# Substitutions in a minibinder against TsaE

The target was the tRNA threonylcarbamoyladenosine biosynthesis protein TsaE from the Microgenomates group.

Target sequence: MEKVTREFTSKSAEETKSFAKNLAKKIKAGEIVALYGSLGAGKTTFVQGLVAGLGYEGRVFSPTFIFVRPYKLANSKHPPARLRQANRAGKTGNRKQKGKIKTLYHIDLYRVEKETDLKTLGIEEFLADKDAASVIEWPEKIDKILPKETIKIKIEIIGENERRIKVDE

Starting minibinder: QFVSPAEIFRRIDALWDGAPELRDDPRYRGARAMMRRTIRSILGERPITPEELRQAEDEARAMIERYRRRNQ

Here is the predicted structure of the unmutated complex.
């Protein structure tokens, strides 16, 4: 089955966050999101939206010093806590324990200089964690080990406040 | 305002030393070494602010917490 590319034109950091927040609803445990884009394209803003969409309420910024930052999620199947009672239309209200995301790994490979850094960090163990999802900035550094099922997102600067966000799922 | 390199490494090493039960875990040792190398690399380019040091400390705590959970 061929993947479908979706495209969104964001006109502000808030629209980028909102798009990512909505995408978070489709992300399941074990999945990997690879964020492509130049410096300043809005990758960290996108991560802020994604993490918020998974229900994390703390501060979110790129991990600079160890390249990986876990965000521990309390009850991960997507509603913010204050909206937990709201039932989705069309579903029975039944939630399966499988597929809950317990942790989001925020990975930023910008400063990775050696392949041995990736091995020392144990990057493959983070990517294989079935209770977690991962979002990776600068995934070019690990293209060879990314699973084919990786959700690839490209953020392109197309204007001062405008970004084109392409999602390949 | 900037933090001296000696103070940075003193504070970072103290955090890692605070988890002695992990000292034989190769991933713990590797992560600790990698953080030190990254800090040295940044300092070769520019000084580190107190806010950046706090971020480094938070990153270390999060990794230490992860390794503790896997060892429990």
């Amino acid at each position: 089955m061929e993947k479908v590319t979706r495209e969104f034109t964001s006109k502000s950091a808030e629209e980028t966050k909102s798009f990512a927040k909505n995408l978070a609803k489709k992300i399941k445990a074990g999945e990997i999101v690879a964020l492509y884009g130049s410096l300043g394209a809005g990758k960290t803003t996108f991560v802020q939206g994604l993490v918020a969409g998974l229900g994390y309420e703390g501060r979110v910024f790129s991990p600079t010093f160890i390249f990986v930052r876990p965000y521990k999620l309390a009850n991960s199947k997507h509603p913010p806590a204050r909206l937990r009672q709201a039932n989705r239309a069309g579903k029975t209200g039944n939630r399966k324990q499988k597929g809950k995301i317990k942790t989001l790994y925020h990975i930023d490979l910008y400063r990775v200089e050696k392949e041995t850094d990736l091995k020392t960090l144990g990057i493959e163990e983070f990517l294989a964690d079935k209770d977690a999802a991962s979002v990776i900035e600068w995934p070019e550094k690990i293209d060879k080990i990314l699973p084919k099922e990786t959700i690839k997102i490209k953020i392109e600067i197309i204007g001062e406040n405008e970004r084109r966000i392409k999602v390949d799922e | 305002q900037f933090v001296s390199p000696a103070e940075i490494f003193r504070r970072i090493d103290a955090l890692w030393d605070g988890a002695p039960e992990l000292r034989d875990d190769p991933r713990y040792r590797g992560a600790r070494a990698m953080m030190r190398r990254t800090i040295r690399s940044i300092l070769g380019e520019r000084p580190i602010t107190p806010e950046e040091l706090r971020q480094a400390e938070d990153e270390a705590r999060a990794m230490i917490e992860r390794y503790r959970r896997r060892n429990q």

All structures and outcomes here were computed, and none was tested in the lab.

## Round 1: A31V/E52R

A31V/E52R scored far below the starting design. Binder A31, in helix 3, had only grazed target T120, and binder E52, in helix 4, had grazed target F65. The variant could not be placed reliably on the target, so neither the added bulk nor the charge reversal could be singled out.

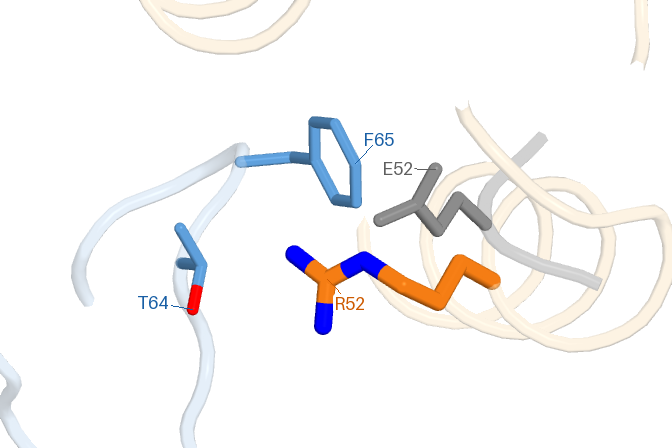
E52R near target T64 and F65, with the old side chain gray, the new one orange and target residues blue. The close-ups each come from a single predicted structure, whose polar contacts are dashed; the text counts only contacts that most of the models share.

## Round 2: E45A/E59P/A62V

Predicted affinity fell sharply with E45A/E59P/A62V, and no dependable complex emerged. Binder E45 had formed a salt bridge with target R111, and binder A62 had rested against target P70. Binder E59, in helix 4, had hydrogen-bonded to the backbone of target T64, F65 and I66. Proline cannot reproduce those bonds and disrupts helices, making it the likeliest suspect.

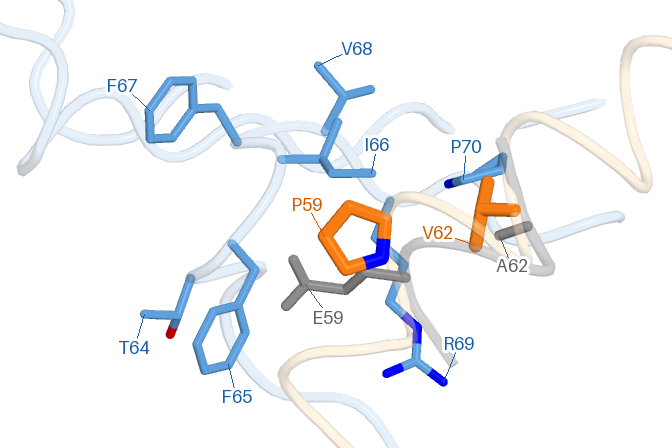
E59P/A62V beside target T64 through P70, with the variant overlaid on the earlier pose.

## Round 3: M63F/E65D

M63F/E65D was predicted to bind much more tightly and became the parent sequence. In helix 4, binder M63 had touched target I66 and F126, whereas the phenylalanine touched only I66. Binder position 65 had no stable contact either way. A rigid ring may suit this hydrophobic patch, but the contacts did not explain so large a gain.

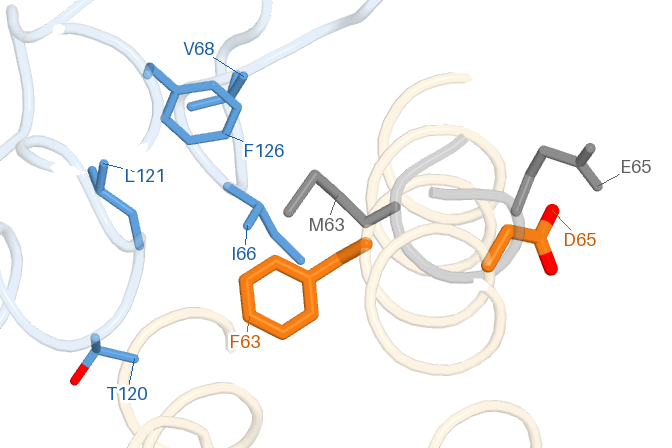
M63F/E65D with target I66, V68, L121 and F126.

## Round 4: M34I/S41R/R69W

Predicted binding was stronger with M34I/S41R/R69W, and all three were kept. Binder I34 retained the methionine's contacts with target F67, D117 and T120 and added L121. Further along helix 3, binder R41 formed a salt bridge with target E113, which serine had only brushed. Replacing binder R69 removed a positive charge close to target K72. Better packing or better charge matching could each have contributed.

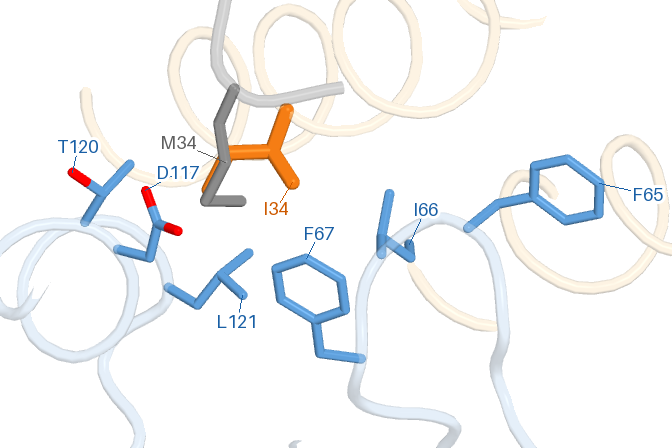
M34I among target F67, D117, T120 and L121.

## Round 5: R66W

R66W alone was predicted to boost binding and joined the parent sequence. The binder's arginine, in helix 4, had touched target P70 and hydrogen-bonded to Y105. Tryptophan lay against target P70, T103 and Y105 and hydrogen-bonded to T103. Its broad ring probably covered this surface better while still offering a hydrogen-bond donor.

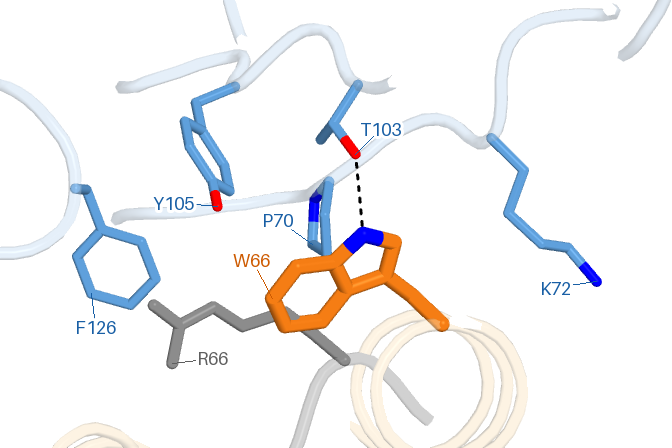
R66W with target P70, T103 and Y105.

## Round 6: R27Y

R27Y left predicted affinity essentially unchanged and was not kept. In this binder loop, arginine had leaned on target E125, and tyrosine reached both G122 and E125. Binder Y28, meanwhile, lost touch with target F126. The small shifts may simply have cancelled out.

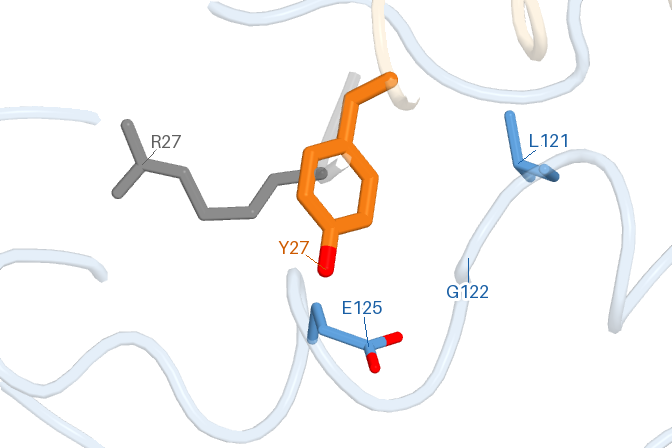
R27Y beside target G122 and E125.

## Round 7: Q55W/F63V

Q55W/F63V was predicted to bind far more weakly, and its placement was uncertain. Binder Q55 had hydrogen-bonded to target T64 and the backbone of S62, while binder F63 had touched target P70 and F126. Tryptophan may have been too bulky for the first site, or valine too short for the second.

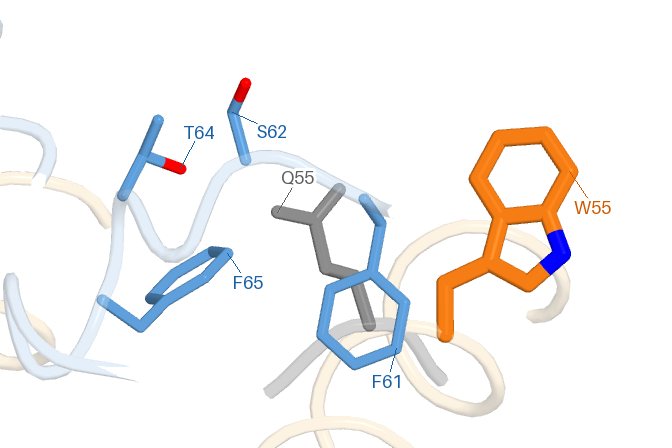
Q55W near target S62, T64 and F65, with the variant superimposed on the earlier pose.

## Round 8: E59I/W66L

E59I/W66L scored well below the parent sequence. Isoleucine at binder position 59 lost the hydrogen bonds to the target backbone and only skimmed target F65 and I66. Binder L66 touched target V68, P70 and F126 but gave up T103 and Y105. The binder shifted on the target, plausibly because polar anchoring had been removed at both sites.

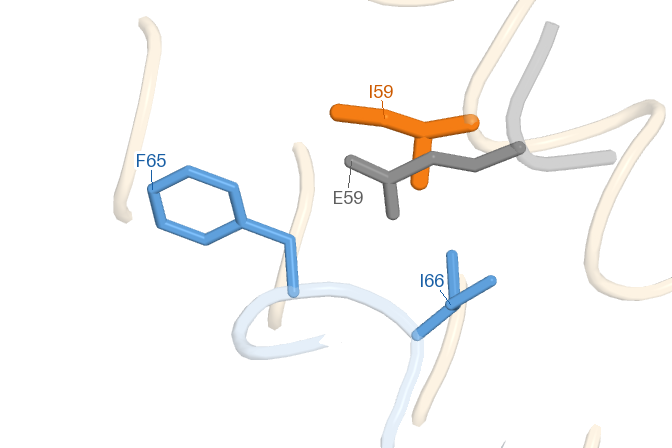
E59I near target F65 and I66, with the old binder overlaid on the new pose.

## Round 9: T38M/E52H/F63S

Predicted affinity dropped steeply with T38M/E52H/F63S. Binder T38, in helix 3, had hydrogen-bonded to the backbone of target F65; methionine lost that bond and touched target I66 and L121. Binder H52 still met target F65, while binder S63 kept target F126 but lost P70. The pose moved, and the missing hydroxyl or missing ring could have been responsible.

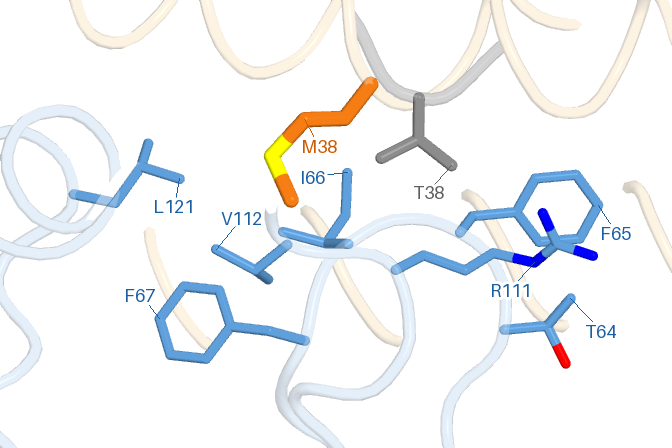
T38M with target F65, I66 and L121.

## Round 10: R27I/A56E/D65E

R27I/A56E/D65E was predicted to diminish binding greatly. Binder I27 only brushed target E125 and its neighbors, and binder E65 made no lasting contact. Binder position 56, in helix 4, still touched target F65, but now with a charged side chain. Crowding an aromatic ring with a carboxylate may have been costly, though this was not tested alone.

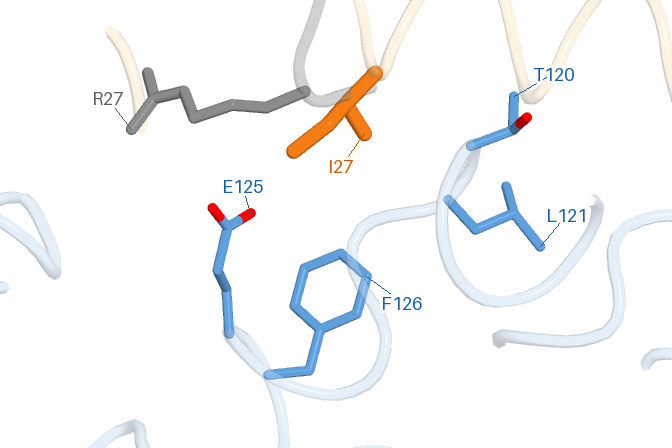
R27I near target T120, L121, E125 and F126, with the old binder superimposed on the new pose.

## Round 11: T38D

With T38D alone, predicted binding was much weaker. The binder's threonine had nestled against target F65 and hydrogen-bonded to its backbone, whereas aspartate made only glancing contact with target T64, F65 and R111. Aspartate has neither threonine's methyl group nor its hydroxyl donor, and its charge probably suited this hydrophobic spot poorly.

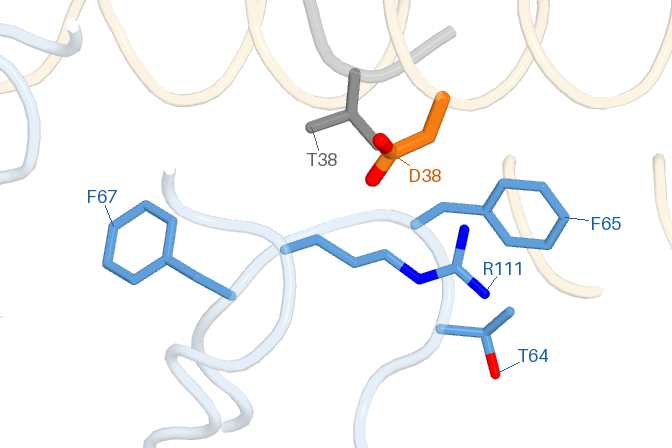
T38D beside target T64, F65 and R111.

## Round 12: E59D/F63G

E59D/F63G scored far below the parent sequence. The shorter binder D59 still bonded to the backbone of target T64 and F65 and gained a salt bridge with target R69, but lost the bond to I66. Binder G63 gave up target P70 and F126. Glycine also destabilizes helices, so the loss could not be pinned on the aspartate.

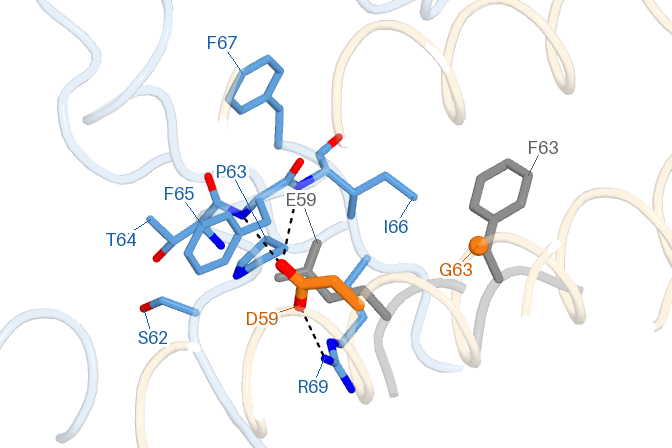
E59D/F63G with target T64, F65, I66 and R69.

## Round 13: A33I/A60V

Predicted affinity rose with A33I/A60V, which became the parent sequence. In helix 3, binder I33 made firm contact with target T120, which alanine had scarcely reached. Binder position 60, in helix 4, remained at the fringe of target I66. The extra packing at T120 was the more visible explanation, although valine may also have helped.

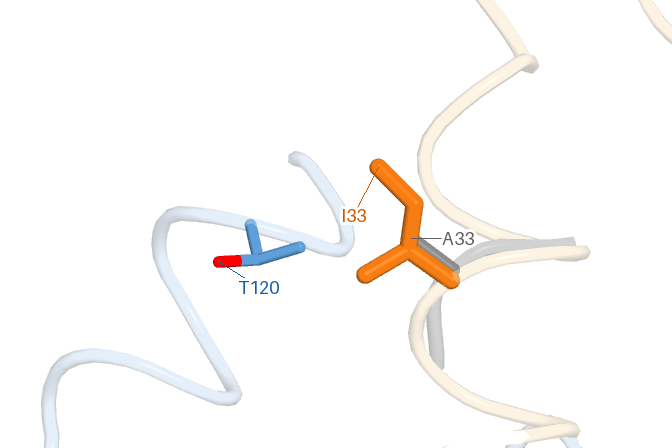
A33I next to target T120.

## Round 14: R41Q/E59V/W66L

R41Q/E59V/W66L was predicted to bind much more weakly, with no trustworthy complex to inspect. Binder R41 had formed salt bridges with target E113 and D117, binder E59 had gripped the target backbone, and binder W66 had hydrogen-bonded to target T103. Glutamine lacks the charge, and valine and leucine lack polar groups, so any of these could have mattered.

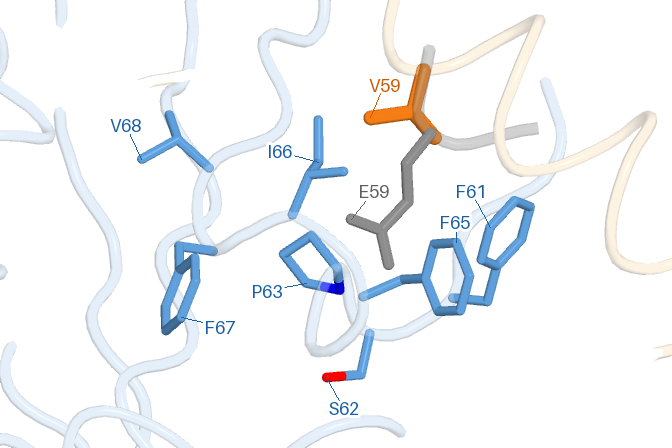
E59V near target F61, P63, F65 and I66.

## Round 15: I34E/I42V/A56L

Predicted affinity fell a long way with I34E/I42V/A56L. Binder I34 had touched target I66, F67, D117, T120 and L121; glutamate kept only F67 and L121, placing a charge among hydrophobic groups. The shorter binder V42 drew back from target F65 and R111, while binder L56 still touched target F65. The glutamate looked the poorest match, but was not isolated.

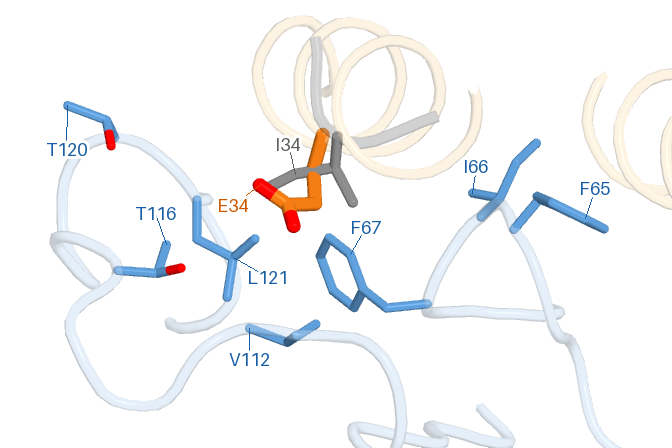
I34E among target I66, F67, T120 and L121.

## Round 16: G30Q/A56E

Predicted binding was far weaker with G30Q/A56E. Binder Q30 reached target T120, and binder E56 added a hydrogen bond to the backbone of target F65. However, binder I33 lost target T120 and binder I34 lost target I66. The larger side chains may have displaced existing packing, consistent with the other variants that enlarged binder A56.

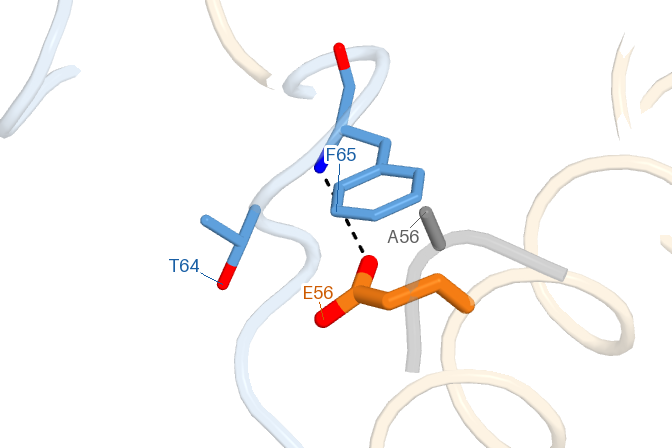
A56E beside target T64 and F65.

## Round 17: A31V/R41Y

A31V/R41Y scored below the parent sequence. Binder V31 made closer contact with target I66, though binder W16 lost its own contact there. Binder Y41 still lay against target E113 but could not form the arginine's salt bridges to E113 and D117. Losing the positive charge beside this acidic patch was a plausible cause.

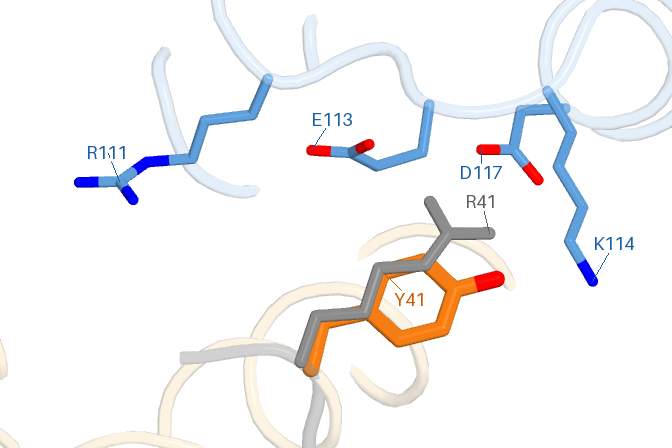
R41Y with target E113 and D117.

## Round 18: Y28W/R37I/D58E

Y28W/R37I/D58E was predicted to diminish binding severely. Binder Y28 had touched target F126, binder R37 had paired with target D117, and binder D58 had paired with target R59 while touching F61. None of the replacements held a stable contact. Even the charge-preserving D58E lost its salt bridge, though its share of the decline was unknown.

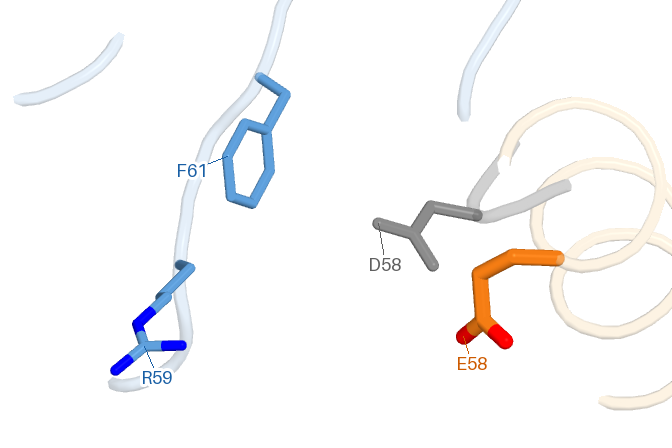
D58E near target R59 and F61.

## The final design and what TsaE wants from a binder

The best design came from round 13 and carried A33I/M34I/S41R/A60V/M63F/E65D/R66W/R69W. It scored far above the starting design, and its interface was modelled with confidence.

Final minibinder: QFVSPAEIFRRIDALWDGAPELRDDPRYRGARIIMRRTIRRILGERPITPEELRQAEDEVRAFIDWYRWRNQ

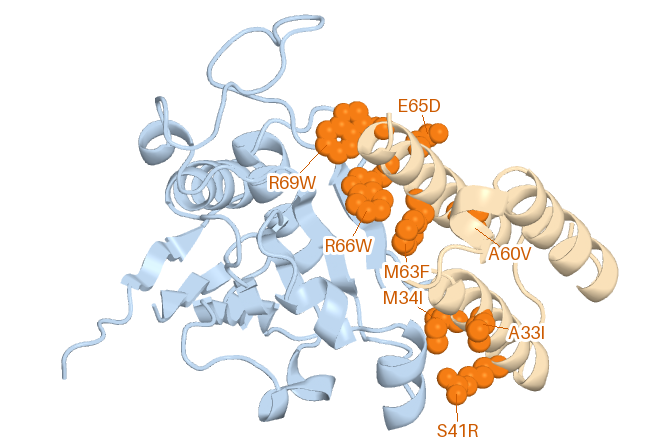
The final complex, with the target pale blue, the binder pale orange and side chains that differ from the start as orange spheres.

The predictions favored helices 3 and 4 closing around the target loop containing F65, I66 and F67. Binder E59 and T38 supplied hydrogen bonds to its backbone, while binder M35, I39, I42 and the small A56 surrounded target F65. Hydrophobic side chains suited the adjoining surface, with binder I34 against target F67 and L121, and binder I33 against target T120.

Large aromatics were favored along helix 4: binder F63 against target I66, P70 and F126, and binder W66 against target P70, T103 and Y105. The preferred charges were complementary, with binder R37 and R41 facing the acidic patch of target E113 and D117, and binder D58 facing target R59.

The predictions argued against acidic residues at binder positions 34 and 38, enlarging A56, shrinking F63, replacing E59 and removing the salt bridges. Only R66W and T38D showed a clear effect on their own, so the other preferences remained inferences from combined substitutions.